The starting design is an 87-residue minibinder modelled against a CDGSH-type iron-binding zinc finger domain protein from Euzebya.

Target: MTRRTYATDEIEVGWDASLCIHTARCLKAAPEVFDVHRRPWIVPDAGSAEEVIGAVAKCPTGALTVRRIGNVDPAEALPEQPNVLLVPNGPLMIRGQVEIVQPDGTVVRRSSRVTLCRCGASENKPYCDASHRRIGFSTADEAPEPEPLPRVPEAERESPADCG

Starting binder: SRKERLVRELEELFDRVDLRNITEEEKREMLRLIRELLREGLDERQVNPKITIFMILYGAFDPNIERVEIIDEGDRRVLRIYFRRRQ

In silico complex, binder last:
């Protein structure tokens, strides 16, 4: 596994290629900082620290990390308690302070985002490698039949809820 | 409210069960309540740690997960996922 770091005077960005599943969310969020057509492809000085932190937080697997240099507080806002999202037809996503521990008690990974295989087809277990999309993994039997809408249809809201 | 009632029901159920030795009936009931909570909009701050542990143990496809713990370290909680040695 190859992990690289990219730093300014204020922040340090880490990238672990073995965990990257190529969602391109970082490229979309901060195209001046993350650019696959450039070497190095990560240039943290090309954006503000807040822009970089925000873009890193969109990485689903924690392949991207960020810390503030000289600051013990997490750069990313984390939930007070670890939480889990069961992504429909997809992986299990964990947000919070997460440690991966070997049988001898050694912590081999500390991360604020960990995404685990649910489909069984990942070639990088325990981590998701997006194989759930390749094999058409379905979780339709995990969701109960929803109750009828209790009040008003969602379409009556004035928000741009269809911006996707 | 309905969400608060569902959370209380889950907490009571999770207080009774051993997540390492869960029965099929207990698993079904916990899954039913969790699915109802997901419909109500699960709030990260309201999630009982046992629910989080259950979702990892049930949801992750890796037979080498030995246990999951949530540990209080002062003003924060750390989730630890322990793996047994592969053969």

The binder's second strand pairs with a target strand: Leu79, Ile81 and Phe83 form backbone hydrogen bonds with the target's Gln97, Glu99 and Val101. From the binder's third helix, Met55 and Ile56 rest on a hydrophobic patch made of the target's Val84, Leu86 and Ile94.

All structures and binding effects here come from prediction, with no laboratory testing. Each round makes swaps in the baseline, the best binder so far.

## Round 1: Around the third helix

With I56M and A60L, the design comes out far behind in the prediction. No reliable pose emerges. Ile56 sits against the target's Val84 and Ile94, and Ala60 against its Leu116. Both replacements are longer, so crowding is plausible, though either could be responsible.

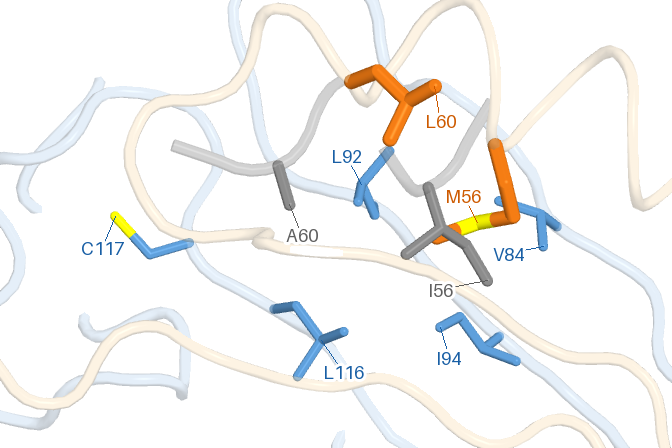
I56M and A60L near the target's Val84, Ile94 and Leu116, with old side chains gray, new ones orange and target residues blue. Only one of the repeated predictions is pictured each time, with dashes for its possible hydrogen bonds; the text goes by what most predictions agree on, which may be fewer bonds.

## Round 2: The pairing strand

Predicted affinity is lower with L79N and Y82F. Asn79 keeps the strand's backbone bonds and adds a hydrogen bond to the target's Gln97 backbone, but loses leucine's contact with its Ile94 and Val98. Phe82 meets the target's Val101 as tyrosine does. The likelier cost is a polar amide replacing hydrophobic packing.

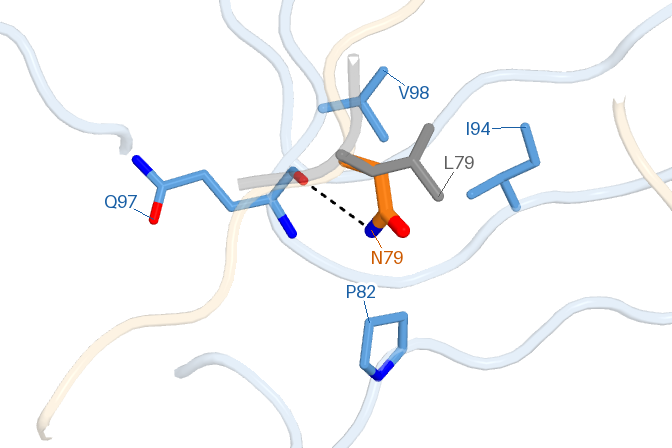
L79N beside the target's Pro82, Ile94, Gln97 and Val98.

## Round 3: Loop and strand

F61Y, R76I, V78A and I81K together score far below the baseline. The model cannot place this binder with confidence. Lys81 is a suspect, putting a charge where isoleucine lies against the target's Ile100, but simultaneous changes prevent a firm attribution.

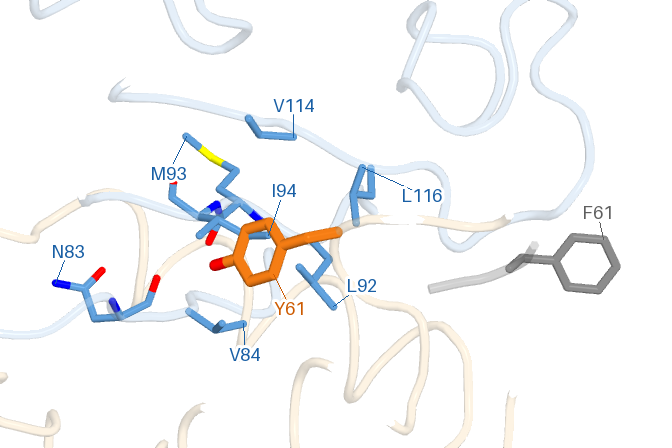
F61Y, laid onto the earlier pose, near the target's Val84, Leu92, Ile94 and Leu116.

## Round 4: Strand arginines

R76E and R80N leave predicted affinity about the same. Glu76 still touches the target's Gln97. Asn80 keeps contact with the target's Val101 but gives up arginine's salt bridge to its Glu99, suggesting that this charge pair is dispensable. The baseline stays.

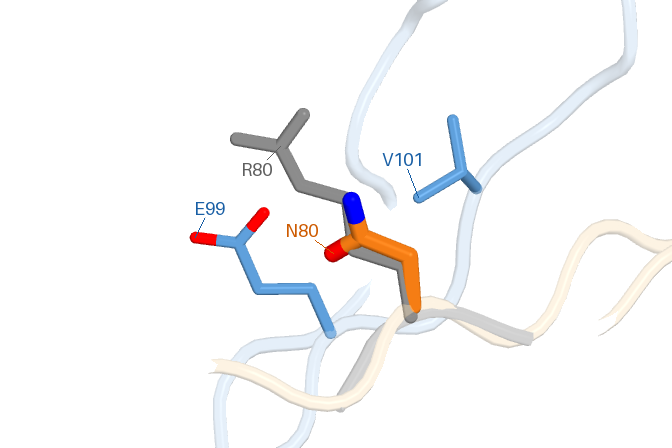
R80N beside the target's Glu99 and Val101.

## Round 5: Positions 44 and 78

The design carrying E44S and V78I is predicted to bind more tightly. In a binder loop, Glu44's hydrogen bond to the target's Asn83 gives way to one from Ser44 to the target's Val84 backbone. On the strand, Ile78 keeps contact with the target's Glu99 but not its Gln97. The binder's Arg39 also reaches the target's Glu142. A short serine may suit a close approach to the backbone, although neither swap is isolated. Both enter the baseline.

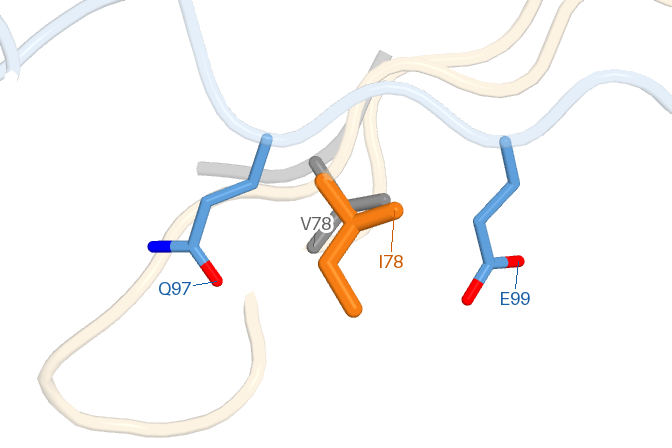
V78I beside the target's Gln97 and Glu99.

## Round 6: Histidine and arginine

G59H with L79R is expected to reduce affinity sharply. No dependable complex is found. Gly59, in the third helix, only grazes the target's Cys117 and Arg118, and may leave no room for a ring. Arg79 brings a charge to the hydrophobic site at the target's Pro82 and Ile94.

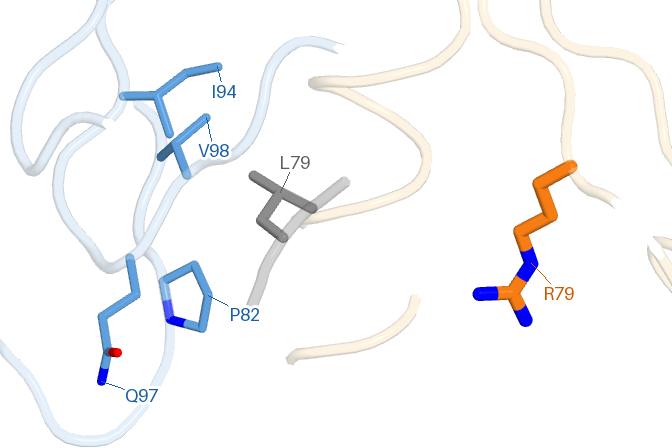
L79R, laid onto the earlier pose, near the target's Pro82, Ile94 and Val98.

## Round 7: Aspartate and lysine

G59D and L79K also come out far behind in the prediction. Again the pose is unresolved. An acid at 59 might seem a partner for the target's Arg118, but any such benefit fails to rescue the pair. Added bulk at 59, a buried charge at 79, or both could explain this.

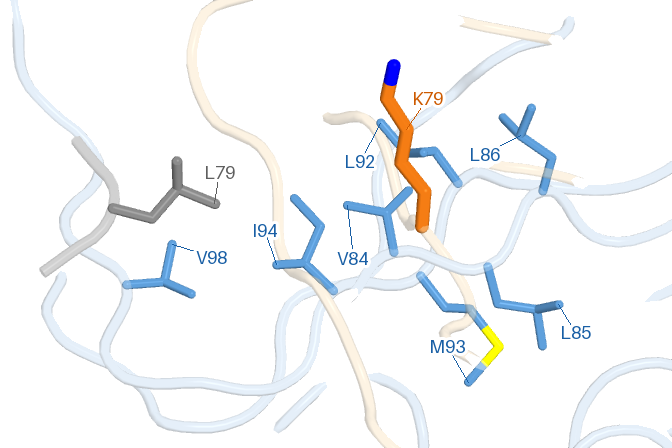
L79K, laid onto the earlier pose, near the target's Val84, Leu86, Ile94 and Val98.

## Round 8: Second helix and strand

Predicted affinity is much lower with R35H and I81V. In the baseline, Arg35 forms a salt bridge with the target's Asp141. The shorter, mostly neutral His35 merely touches the target's Glu142, which the binder's Arg39 no longer contacts. Val81 preserves the backbone bonds and contact with the target's Ile100. The lost salt bridge is the clearest change, though valine may also fill its site less well.

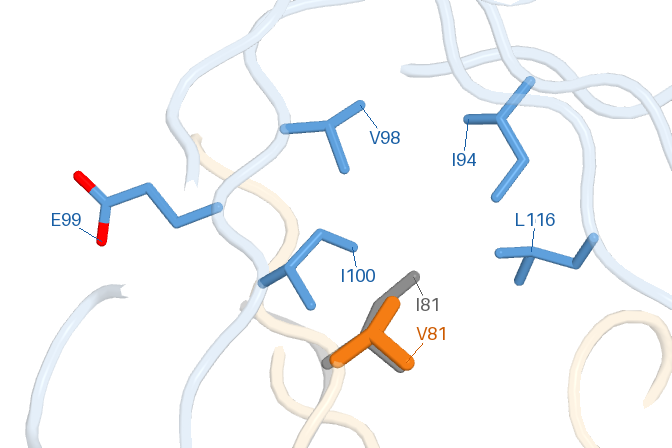
I81V among the target's Ile94, Val98, Ile100 and Leu116.

## Round 9: Positions 55 and 81

The M55Y and I81T variant scores far below the baseline. Its placement is too uncertain to read contacts from. A rigid tyrosine may fit poorly where flexible Met55 meets the target's Leu86, while threonine puts a hydroxyl beside its nonpolar Ile100.

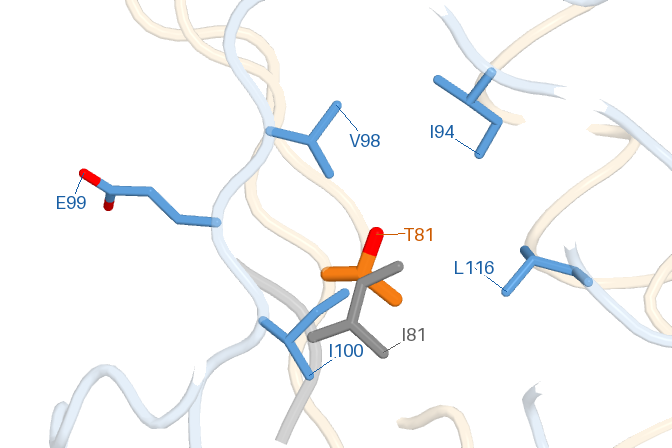
I81T among the target's Ile94, Val98, Ile100 and Leu116.

## Round 10: Positions 35 and 45

With R35W and R45H, the binder is predicted to bind more weakly. Trp35 spreads over the target's Leu86, Pro88, Glu142 and Ala143, and His45 adds a hydrogen bond to its Asn83. However, the salt bridge to the target's Asp141 disappears, and the binder's Leu38 and Arg39 lose the target's Glu142. As with His35, other contacts seem not to replace arginine's charge pairing.

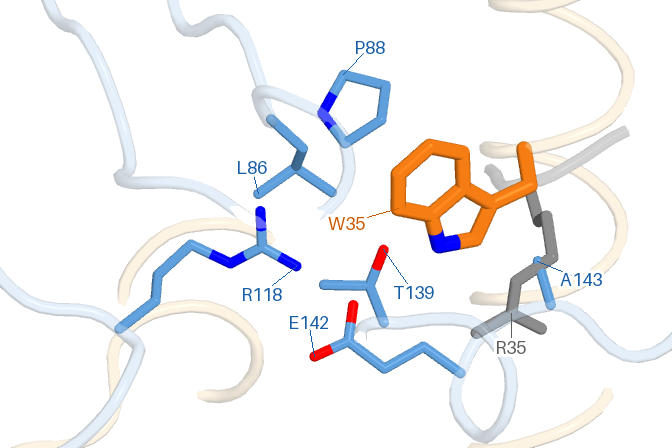
R35W, with the old binder laid onto the new pose, near the target's Leu86, Pro88, Glu142 and Ala143.

## Round 11: Alanines

L31A and V47A are expected to enhance affinity. Neither original side chain holds a steady target contact, and afterwards only Ala47 brushes the target's Gln81. The binder's Arg76 and Ile78 regain the target's Gln97, perhaps through a small shift in seating, but the contacts do not really explain the gain. Both swaps are kept.

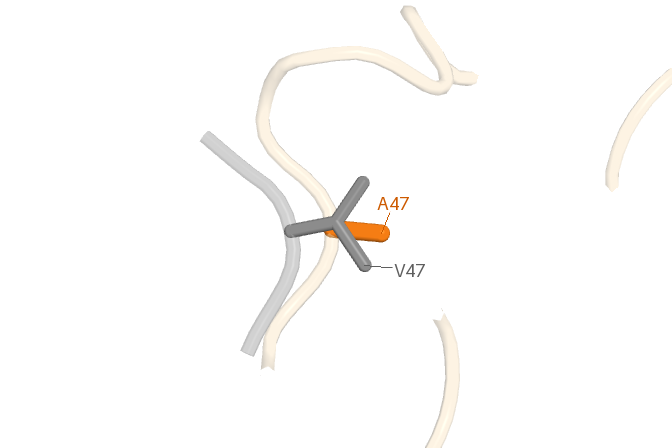
V47A, with no target residue close enough to be drawn.

## Round 12: Loop positions

F61Y and R86P score level with the baseline. Tyr61 reproduces phenylalanine's backbone bond to the target's Cys117 and its packing on Arg118 and Gly120 in the same target loop. F61Y alone is therefore unlikely to explain round 3. Pro86 exchanges a salt bridge to the target's Asp104 for contact with its Pro103. Neither swap is retained.

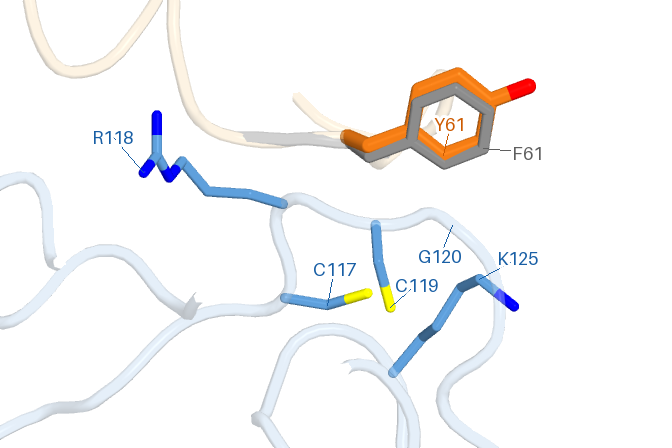
F61Y beside the target's Cys117, Arg118 and Gly120.

## Round 13: Along the strand

The prediction is essentially unchanged by L79M, I81L, F83I and Q87N. Met79 still meets the target's Pro82 and Ile94, Leu81 reaches its Ile94 and Val98 as well as Ile100, and Ile83 covers its Ile100 and Pro126. The terminal Asn87 trades a bond to the target's Gln102 for contact with its Tyr127. With backbone pairing intact, these strand sites appear to accept other sizeable hydrophobic residues. The baseline stands.

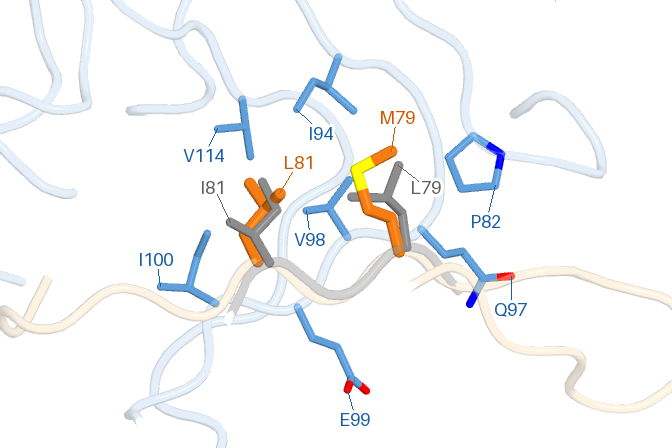
I81L and L79M against the target's Pro82, Ile94, Val98 and Ile100.

## Round 14: Positions 79 and 81

L79G combined with I81H is predicted to bind far more weakly. No convincing pose remains. Glycine removes the side chain that covers the target's Pro82 and Ile94 and tends to destabilize strands, while histidine brings a polar ring to its Ile100. Unlike the previous swaps, these probably undo the strand's hydrophobic face.

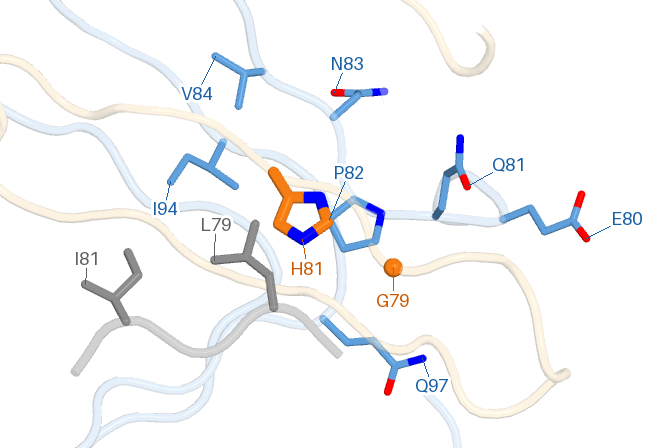
L79G and I81H, laid onto the earlier pose, near the target's Gln81, Pro82, Ile94 and Gln97.

## Round 15: Toward the C-terminus

Y82G and R85N come out about even in the prediction. Gly82 loses most of tyrosine's contact with the target's Val101, and Asn85, like arginine, only skims its Gln102 and Pro103. Side chains alternate sides along a strand, so 82 points away from the face formed by 79, 81 and 83, which may explain its tolerance. The swaps are dropped.

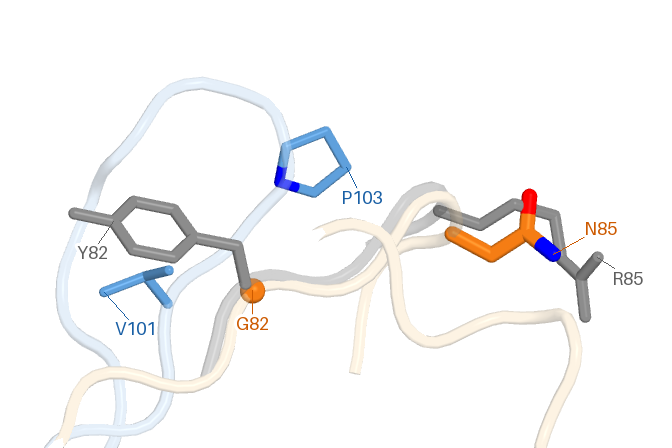
R85N and Y82G near the target's Val101 and Pro103.

## Round 16: Helices and loop

Predicted affinity is higher with K27R, I51L, I56V and F61E. Positions 27 and 51 have no steady target contact before or after. Val56 sits more lightly than isoleucine on the target's Val84, Leu92 and Ile94, and Glu61 gives up phenylalanine's contacts around its Cys117. Meanwhile, the binder's Met55 gains the target's Val84, and its Thr52 and Ala47 engage the target's Gln81. Less bulk may let the third helix settle differently, but no single swap can take the credit. All join the baseline.

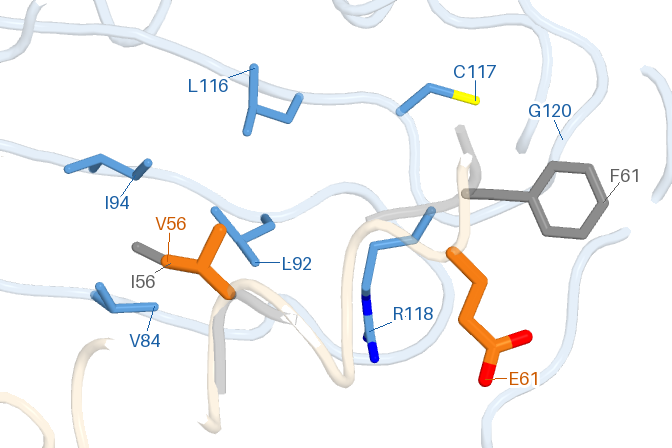
I56V and F61E near the target's Val84, Leu92, Ile94, Cys117 and Arg118.

## Round 17: Positions 59 and 66

G59N and E66K score far below the baseline. Asn59 presses on the target's Leu86 and Arg118, while Lys66, in the first strand, loses glutamate's contact with its Pro103. The binder's Glu61 gains contacts around the target's Cys117, but its Tyr58 leaves the target's Leu86 and its Arg35 loses the salt bridge. A side chain at 59 may wedge the surfaces apart, consistent with rounds 6 and 7, although it is never changed alone.

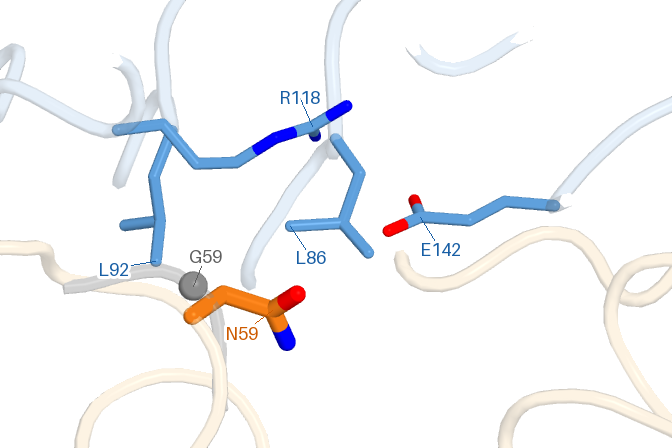
G59N beside the target's Leu86, Leu92, Arg118 and Glu142.

## What the predictions favor

The best design is the one from round 16. It has a confidently modelled interface and scores far above the start, carrying K27R, L31A, E44S, V47A, I51L, I56V, F61E and V78I.

Final binder: SRKERLVRELEELFDRVDLRNITEEERREMARLIRELLREGLDSRQANPKLTIFMVLYGAEDPNIERVEIIDEGDRRILRIYFRRRQ

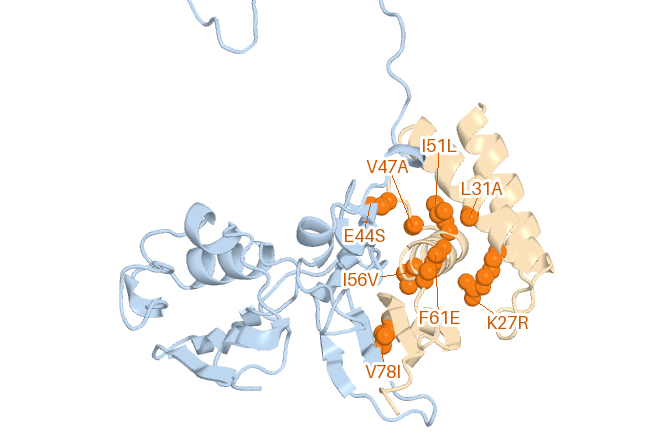
The final complex, with the target pale blue, the binder pale orange and side chains that differ from the start as orange spheres.

The predictions favor a binder strand paired with the target's Gln97, Glu99 and Val101, with sizeable hydrophobic residues on one face: leucine or methionine at 79, isoleucine or leucine at 81, and phenylalanine or isoleucine at 83. Binder positions 76, 80, 82, 85 and 86 appear more forgiving, and 61 need not be aromatic.

Over the target's Val84 and Leu86 patch, the favored helix has methionine at 55, a compact hydrophobic residue at 56 and glycine at 59, followed by alanine at 60. The binder's Arg35 supplies a positive charge for the target's Asp141, and Ser44 offers a small hydrogen-bonding group to the target's Val84 backbone.

Since swaps always come in groups, the cautions are inferences: avoid polar, charged or undersized residues at binder positions 79 and 81, added bulk around 55 to 60, and giving up the arginine at 35.